The target was a GFA family protein from Alphaproteobacteria, and the binder was a nanobody (VHH). The site on the target combined loop residues with side chains from neighbouring strands.

Target sequence: MSAREPSCGCGRIRPHCSGAPVRISVCHRLECRKRAGSAFGAQARFLKANVETWGEPSAFARRGDEGSIATFRFCANCGSTVWRKADSDEERIAVAIGAFANPAFPQPRFSVYEARKRARVAFDERPPVEHER

Starting nanobody: QVQLQESGGGLVQAGGSLRLSCAASAAISSFDQVGWYRQAPGKERAAAAAAFSNGNTRAADSVKGRFTISRDNAKNTVYLQMNSLKPEDTAVYYCAAFEYFSSRGSYWGQGTQVTVSS

The two are predicted to dock like this:
């Protein structure tokens, strides 16, 4: 049984996530790094039926590389982004891995946009990570 | 374009009950969640209770066991049953409906005042 309650930094935005994530990835796009404030973005995708939101998140929408709109939900009090939803992905929600604040959270299996990856970033390859440019 | 109208607020003594209603101008079954939020004097608006499209409900810790959210999809109405009211429950209560999992927005009522006297 797997149920988790990730949150923004102050706890006001606190979804409930049931079940296992269907995909865990890191993203090296410069925009993902700016949004995350980090060397890479990191997110876990869940089926949207498994995510129950809580709080009053603010929204920031942008057009992605494929032309679809992605909407990021963040806390206006503490600034944390908690999830995003892409219009092109009807059934899944991407939750920021950092919102779980759990060192035992499962490791990413995908590393995408690696043309922008900082050279000193490396991943444990057990199990293997799929690397994409 | 979606209208939400709250009713049922008022003055009640501590320990009493109120039932808030929220009439929607569109089908409430189409939203990712519906909920009740409240704003006490000098505080930020916060979620009190929510109902989700999967049938689950959730309540804030401070009201758990006392407040129950429900909905009647045939009447396009959301309810908040508030029992065992305390003075700290005094707030403006807002009905809200959300499409958080799309690029569309959120919809809010005008609010209804609930005042709990000691």

All structures described here were computed, and every binding outcome was predicted from them rather than measured. Numbering is sequential along each chain and follows no antibody scheme. Each trial was compared with the parent sequence, the best design up to that point, and only improvements were carried forward.

## Trial 1: F52Y + R58M

In CDR2, Phe52 rested against target Glu52 and Thr53. Binder Arg58 formed a salt bridge with target Glu5, touched Trp54 and hydrogen-bonded to the backbone of the like-charged Arg14. Predicted affinity was essentially unchanged, so the parent sequence stayed. Tyr52 added a hydrogen bond to the target's Thr53 backbone, while Met58 traded polar contacts for packing against target His16, Glu52 and Trp54. Gains and losses may have cancelled.

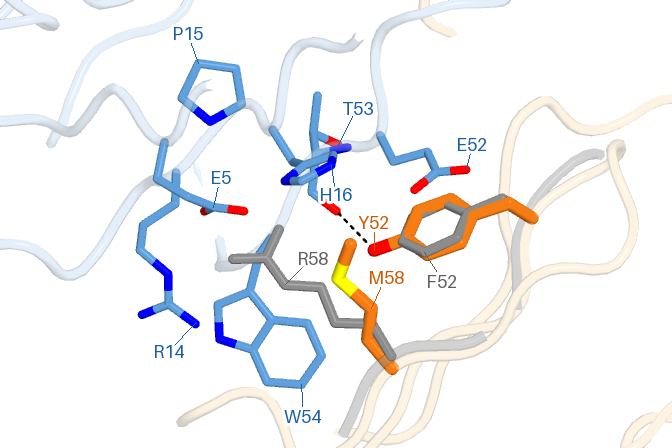
F52Y + R58M near target Glu5, Arg14, Glu52 and Trp54, with old side chains gray, new ones orange and target residues blue. Each close-up shows one of several predicted models, with close polar atoms joined by dashes; the text goes by what most predictions agree on, which may be fewer bonds.

## Trial 2: A50W

Ala50 in CDR2 lay against target Trp54. With tryptophan there, predicted affinity decreased sharply, and the complex could not be modelled reliably. A bulky indole probably did not fit where a methyl group had met the target's ring.

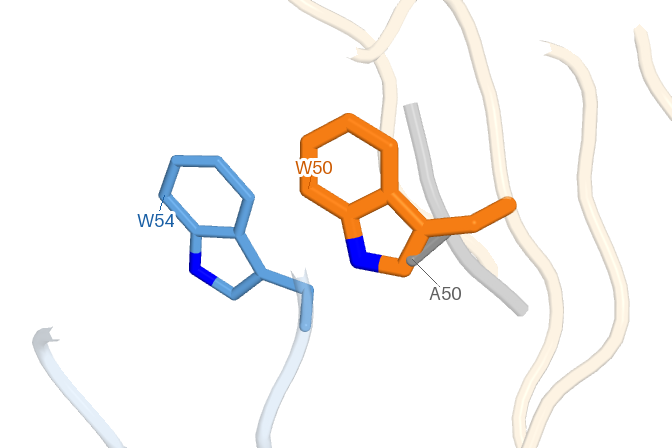
A50W beside target Trp54.

## Trial 3: S106N

Ser106 in CDR3 had no consistent contact with the target. The substitution was predicted to strengthen binding and entered the parent sequence. Asn106 hydrogen-bonded to target Glu56 and the Pro57 backbone, suggesting that its longer amide reached partners that serine could not. Binder Phe98 also settled against target Glu56, which lost its salt bridge to binder Arg45.

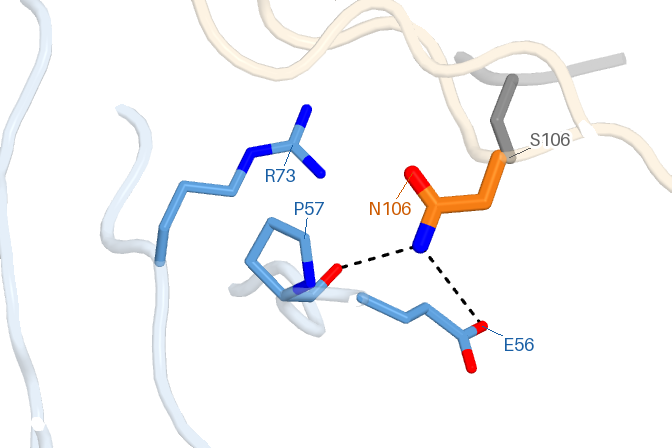
S106N with target Glu56, Pro57 and Arg73.

## Trial 4: N106V

Valine replaced the asparagine that bonded to target Glu56 and Pro57. The variant was a poorer predicted binder. Val106 found no lasting partner, and the surrounding contacts reverted to their earlier arrangement. Since valine's side chain cannot hydrogen-bond, this supported the idea that the position needed both reach and polarity.

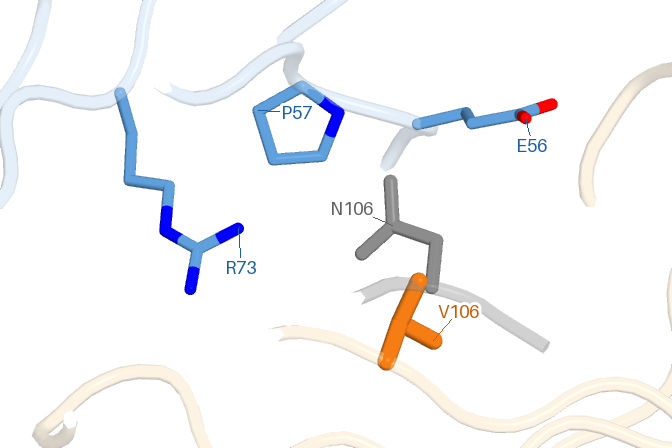
N106V with target Glu56, Pro57 and Arg73.

## Trial 5: F52N

The ring of binder Phe52 covered target Glu52 and Thr53. Exchanging it for asparagine was computed to be unfavorable. Asn52 hydrogen-bonded to target Glu52 and the Thr53 backbone and touched Trp54, but these contacts apparently did not make up for the ring. Polar groups must give up water to bond with a partner, so new hydrogen bonds can bring little net gain.

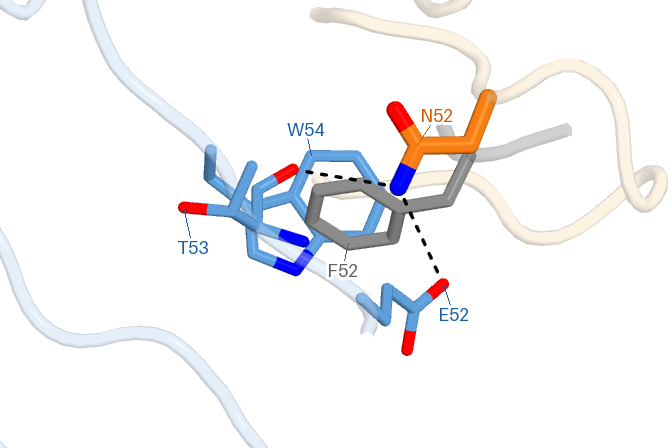
F52N beside target Glu52, Thr53 and Trp54.

## Trial 6: N54Y + A59W

In CDR2, Asn54 hydrogen-bonded to target Glu52, while Ala59 only grazed target Trp54. Together the substitutions were predicted to weaken binding. Tyr54 leaned on target Ala49 and lacked the hydrogen bond, and Trp59 remained at the fringe of the interface. Either the lost bond or the added bulk could have been responsible.

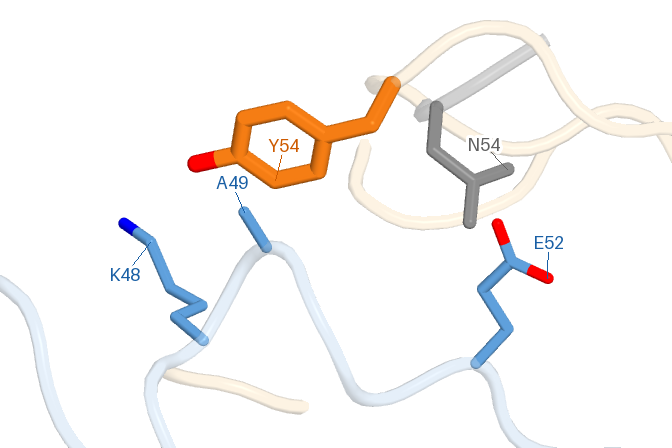
N54Y near target Lys48, Ala49 and Glu52.

## Trial 7: N54K + Y100R

Binder Asn54, the partner of target Glu52, changed along with Tyr100 in CDR3. That tyrosine nestled among target Thr53, Pro57, Arg73 and Trp83, and hydrogen-bonded to all but the proline. Predicted affinity decreased greatly. Lys54 bonded to the target's Ala49 backbone, and Arg100 retained only contact with target Thr53. Losing a well-seated ring and placing positive charge near target Arg73 were plausible causes, although the two substitutions were not separated.

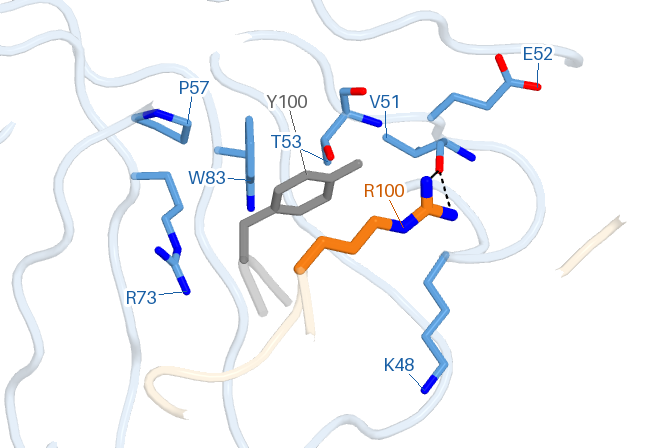
Y100R among target Thr53, Pro57, Arg73 and Trp83.

## Trial 8: R58Y + N106D

Binder Arg58 paired with target Glu5 and lay against Trp54, while binder Asn106 bonded to target Glu56 and Pro57. This variant was a far poorer predicted binder, with no dependable model from which to read contacts. Asp106 may have been repelled by target Glu56, and the rigid Tyr58 may have fitted badly, but neither could be blamed alone.

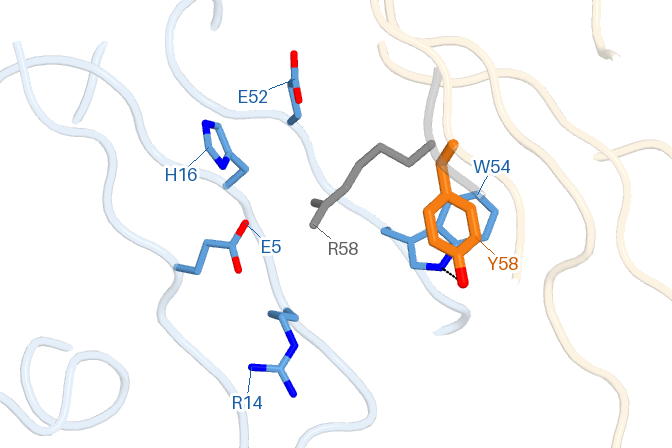
R58Y near target Glu5, Arg14, His16 and Trp54.

## Trial 9: F98N

Phe98 in CDR3 rested on target Glu56. Asparagine left predicted affinity about level and was not kept. Asn98 made no persistent contact, but binder Arg45 regained its salt bridge with target Glu56, and binder Tyr100 bonded to the target's Gly55 backbone. These adjustments may have offset the missing ring.

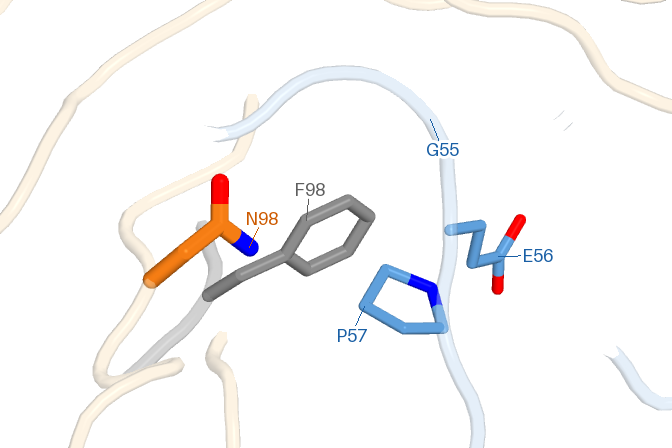
F98N with target Gly55, Glu56 and Pro57.

## Trial 10: R104G

Arg104 in CDR3 hydrogen-bonded to target Arg73 through its own backbone. Predicted affinity increased with glycine, and R104G joined the parent sequence. The backbone bond survived, and binder Tyr37 regained contact with target Gly55. The contacts explained little of the gain; removing positive charge near target Arg73, or letting the loop bend more easily, may have helped.

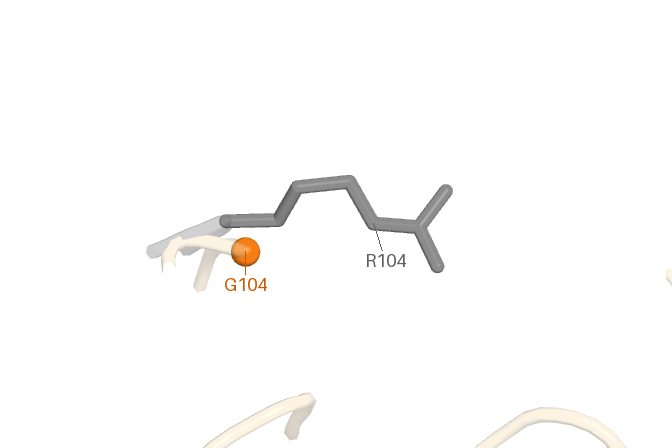
R104G, with no target residue near enough to be drawn.

## Trial 11: F52Y

Binder Phe52, still against target Glu52 and Thr53, became tyrosine, this time alone. The change was computed to be roughly neutral, and the parent sequence stood. Tyr52 preserved the packing and bonded to the target's Thr53 backbone, while binder Tyr100 lost its bond to that backbone. The result may have been an even exchange.

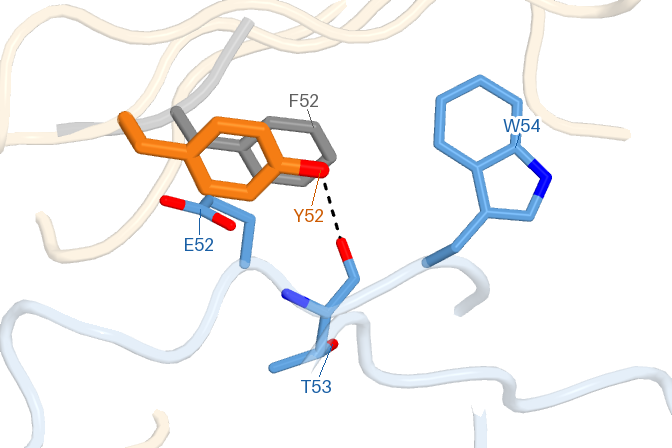
F52Y beside target Glu52, Thr53 and Trp54.

## Trial 12: Q33E + F52Y

Gln33 in CDR1 hydrogen-bonded to the target backbone at Thr53 and Gly55, and binder Phe52 covered target Glu52 and Thr53. The pair gave a better predicted binder, and both substitutions were carried forward. Glu33 only brushed target Thr53, whose backbone bonded to Tyr52. Binder Asn54 gained contacts with target Ala49, and binder Tyr37 bonded to the target's Glu56 backbone.

Because F52Y alone had been neutral in the same parent sequence, the gain appeared to require Glu33, by itself or together with Tyr52. Its sparse contact suggested an indirect effect, perhaps on how its neighbours sat.

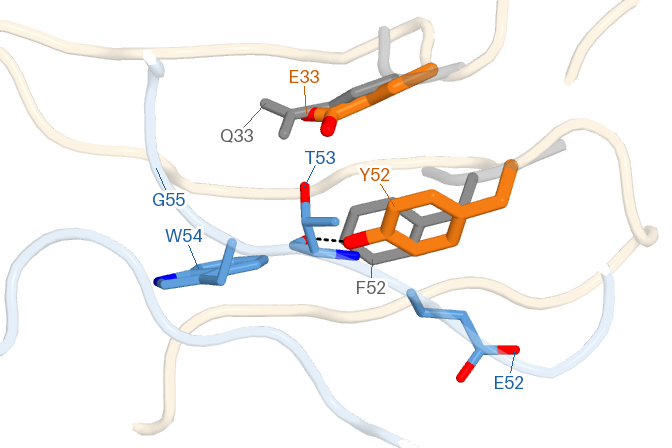
Q33E + F52Y along target Glu52, Thr53, Trp54 and Gly55.

## Trial 13: Y52N + N106S

Binder Tyr52 engaged target Glu52 and Thr53, and binder Asn106 held target Glu56 and Pro57. Replacing both was predicted to weaken binding severely, and no trustworthy arrangement of the complex emerged. Asn52 and Ser106 had each been the poorer option in earlier comparisons, so their costs probably combined, loosening both ends of this stretch of target loop.

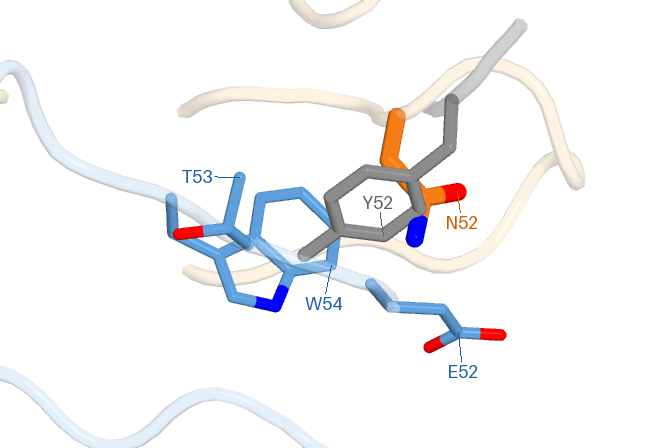
Y52N near target Glu52, Thr53 and Trp54.

## Trial 14: S103L

Ser103 in CDR3 made only glancing contact with target Ile69, Thr71 and Arg73. Predicted affinity decreased with leucine. Leu103 did reach target Ile69, but packing was lost between binder Asn54 and target Ala49, and between binder Asn106 and target Glu56. Accommodating the larger side chain may have disturbed more useful contacts.

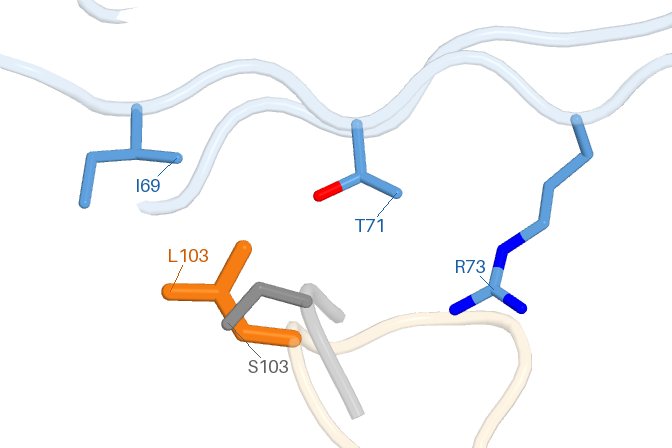
S103L beside target Ile69, Thr71 and Arg73.

## Trial 15: F101D

Phe101 in CDR3 sat among target Lys48, Val51, Thr53, Trp83, Lys85 and Ile93. Aspartate made little difference to predicted affinity and was not adopted. Asp101 formed a salt bridge with target Lys85, though it also lay near the acidic Asp87 and Glu90. Further salt bridges linked binder Asp32 to target Lys48 and binder Arg45 to target Glu56. Charge pairing apparently compensated for the lost aromatic packing.

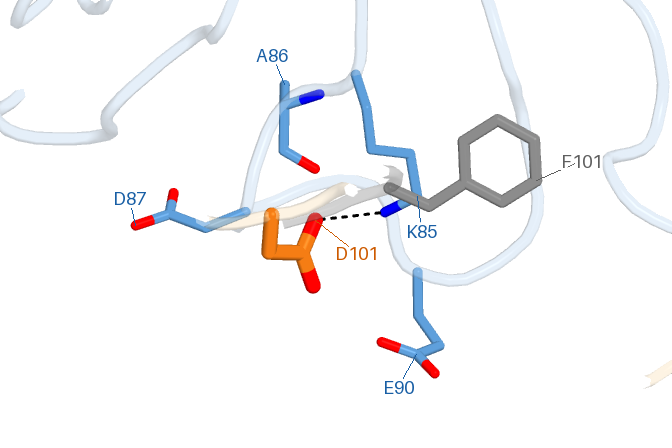
F101D near target Lys85, Asp87 and Glu90, with the old binder laid onto the new pose.

## Trial 16: F98Y

Binder Phe98, lying against target Glu56, acquired a hydroxyl group. The substitution was computed to be unfavorable. Tyr98 scarcely met target Glu56, and binder Tyr100 and Phe101 lost contacts with target Trp83 and Val51, respectively. Since the smaller, polar asparagine had been tolerated earlier, extra length seemed a likelier problem than polarity.

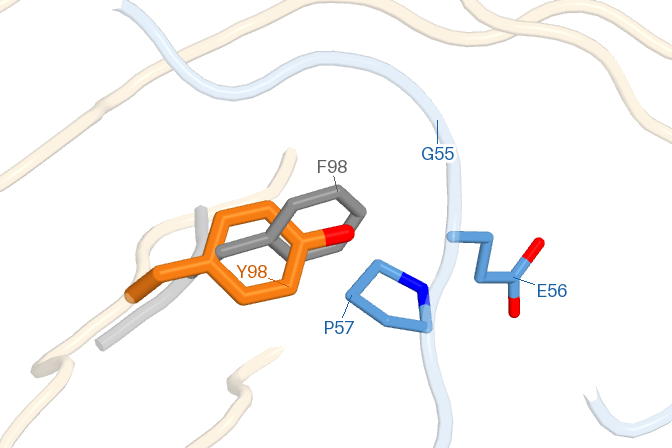
F98Y with target Gly55, Glu56 and Pro57.

## Trial 17: S103W

Tryptophan replaced binder Ser103, which had skimmed target Ile69, Thr71 and Arg73. The result was a poorer predicted binder. Trp103 found no stable contact, and the losses elsewhere included the backbone hydrogen bond from binder Tyr100 to target Trp83. As with leucine, bulk here seemed to unsettle the rest of the interface.

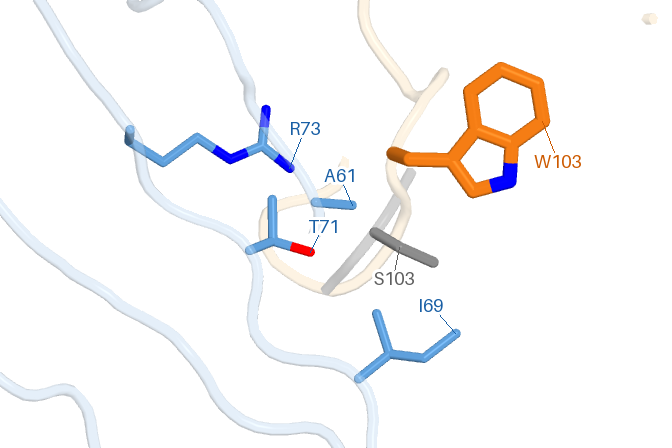
S103W near target Ala61, Ile69, Thr71 and Arg73.

## The resulting design and what the target favored

The best design came from trial 12 and carried Q33E + F52Y + R104G + S106N. It was a far better predicted binder than the starting nanobody, and its interface was modelled with confidence.

Final sequence: QVQLQESGGGLVQAGGSLRLSCAASAAISSFDEVGWYRQAPGKERAAAAAAYSNGNTRAADSVKGRFTISRDNAKNTVYLQMNSLKPEDTAVYYCAAFEYFSSGGNYWGQGTQVTVSS

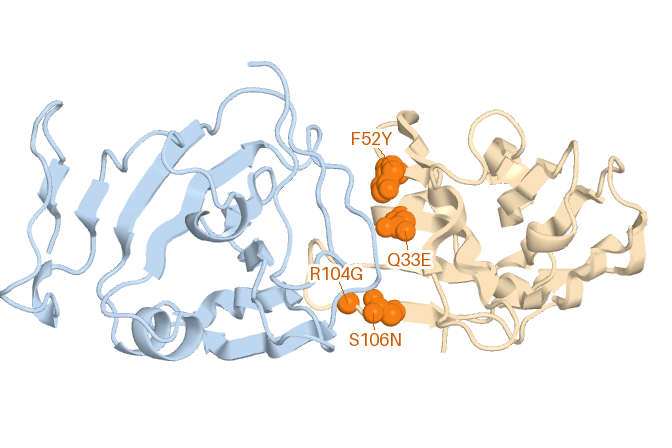
The whole final complex, with the target pale blue, the binder pale orange and side chains that differ from the start as orange spheres.

The predictions favored a binder that held the target loop from Glu52 to Pro57 at both ends. At one end, this meant an aromatic ring at binder position 52, with binder Asn54 and Asn56 hydrogen-bonding to target Glu52. At the other, it meant a neutral amide at binder position 106 to reach target Glu56 and Pro57. Between them, target Trp54 rested against the binder's small alanines and Arg58.

In CDR3, the models favored keeping Tyr100 against target Arg73 and Trp83, a small serine at position 103, and glycine over arginine at 104, where the backbone made the contact. Binder position 101 accepted either aromatic packing or an acid paired with target Lys85, and position 98 accepted phenylalanine or asparagine. In CDR1, Glu33 was favorable alongside binder Tyr52.

The predictions argued against bulky residues at binder positions 50 and 103, tyrosine at 98, asparagine at 52, and valine or serine at 106. On the weaker evidence of paired substitutions, they also discouraged replacing binder Asn54 or Tyr100, or placing an acid at position 106 opposite target Glu56.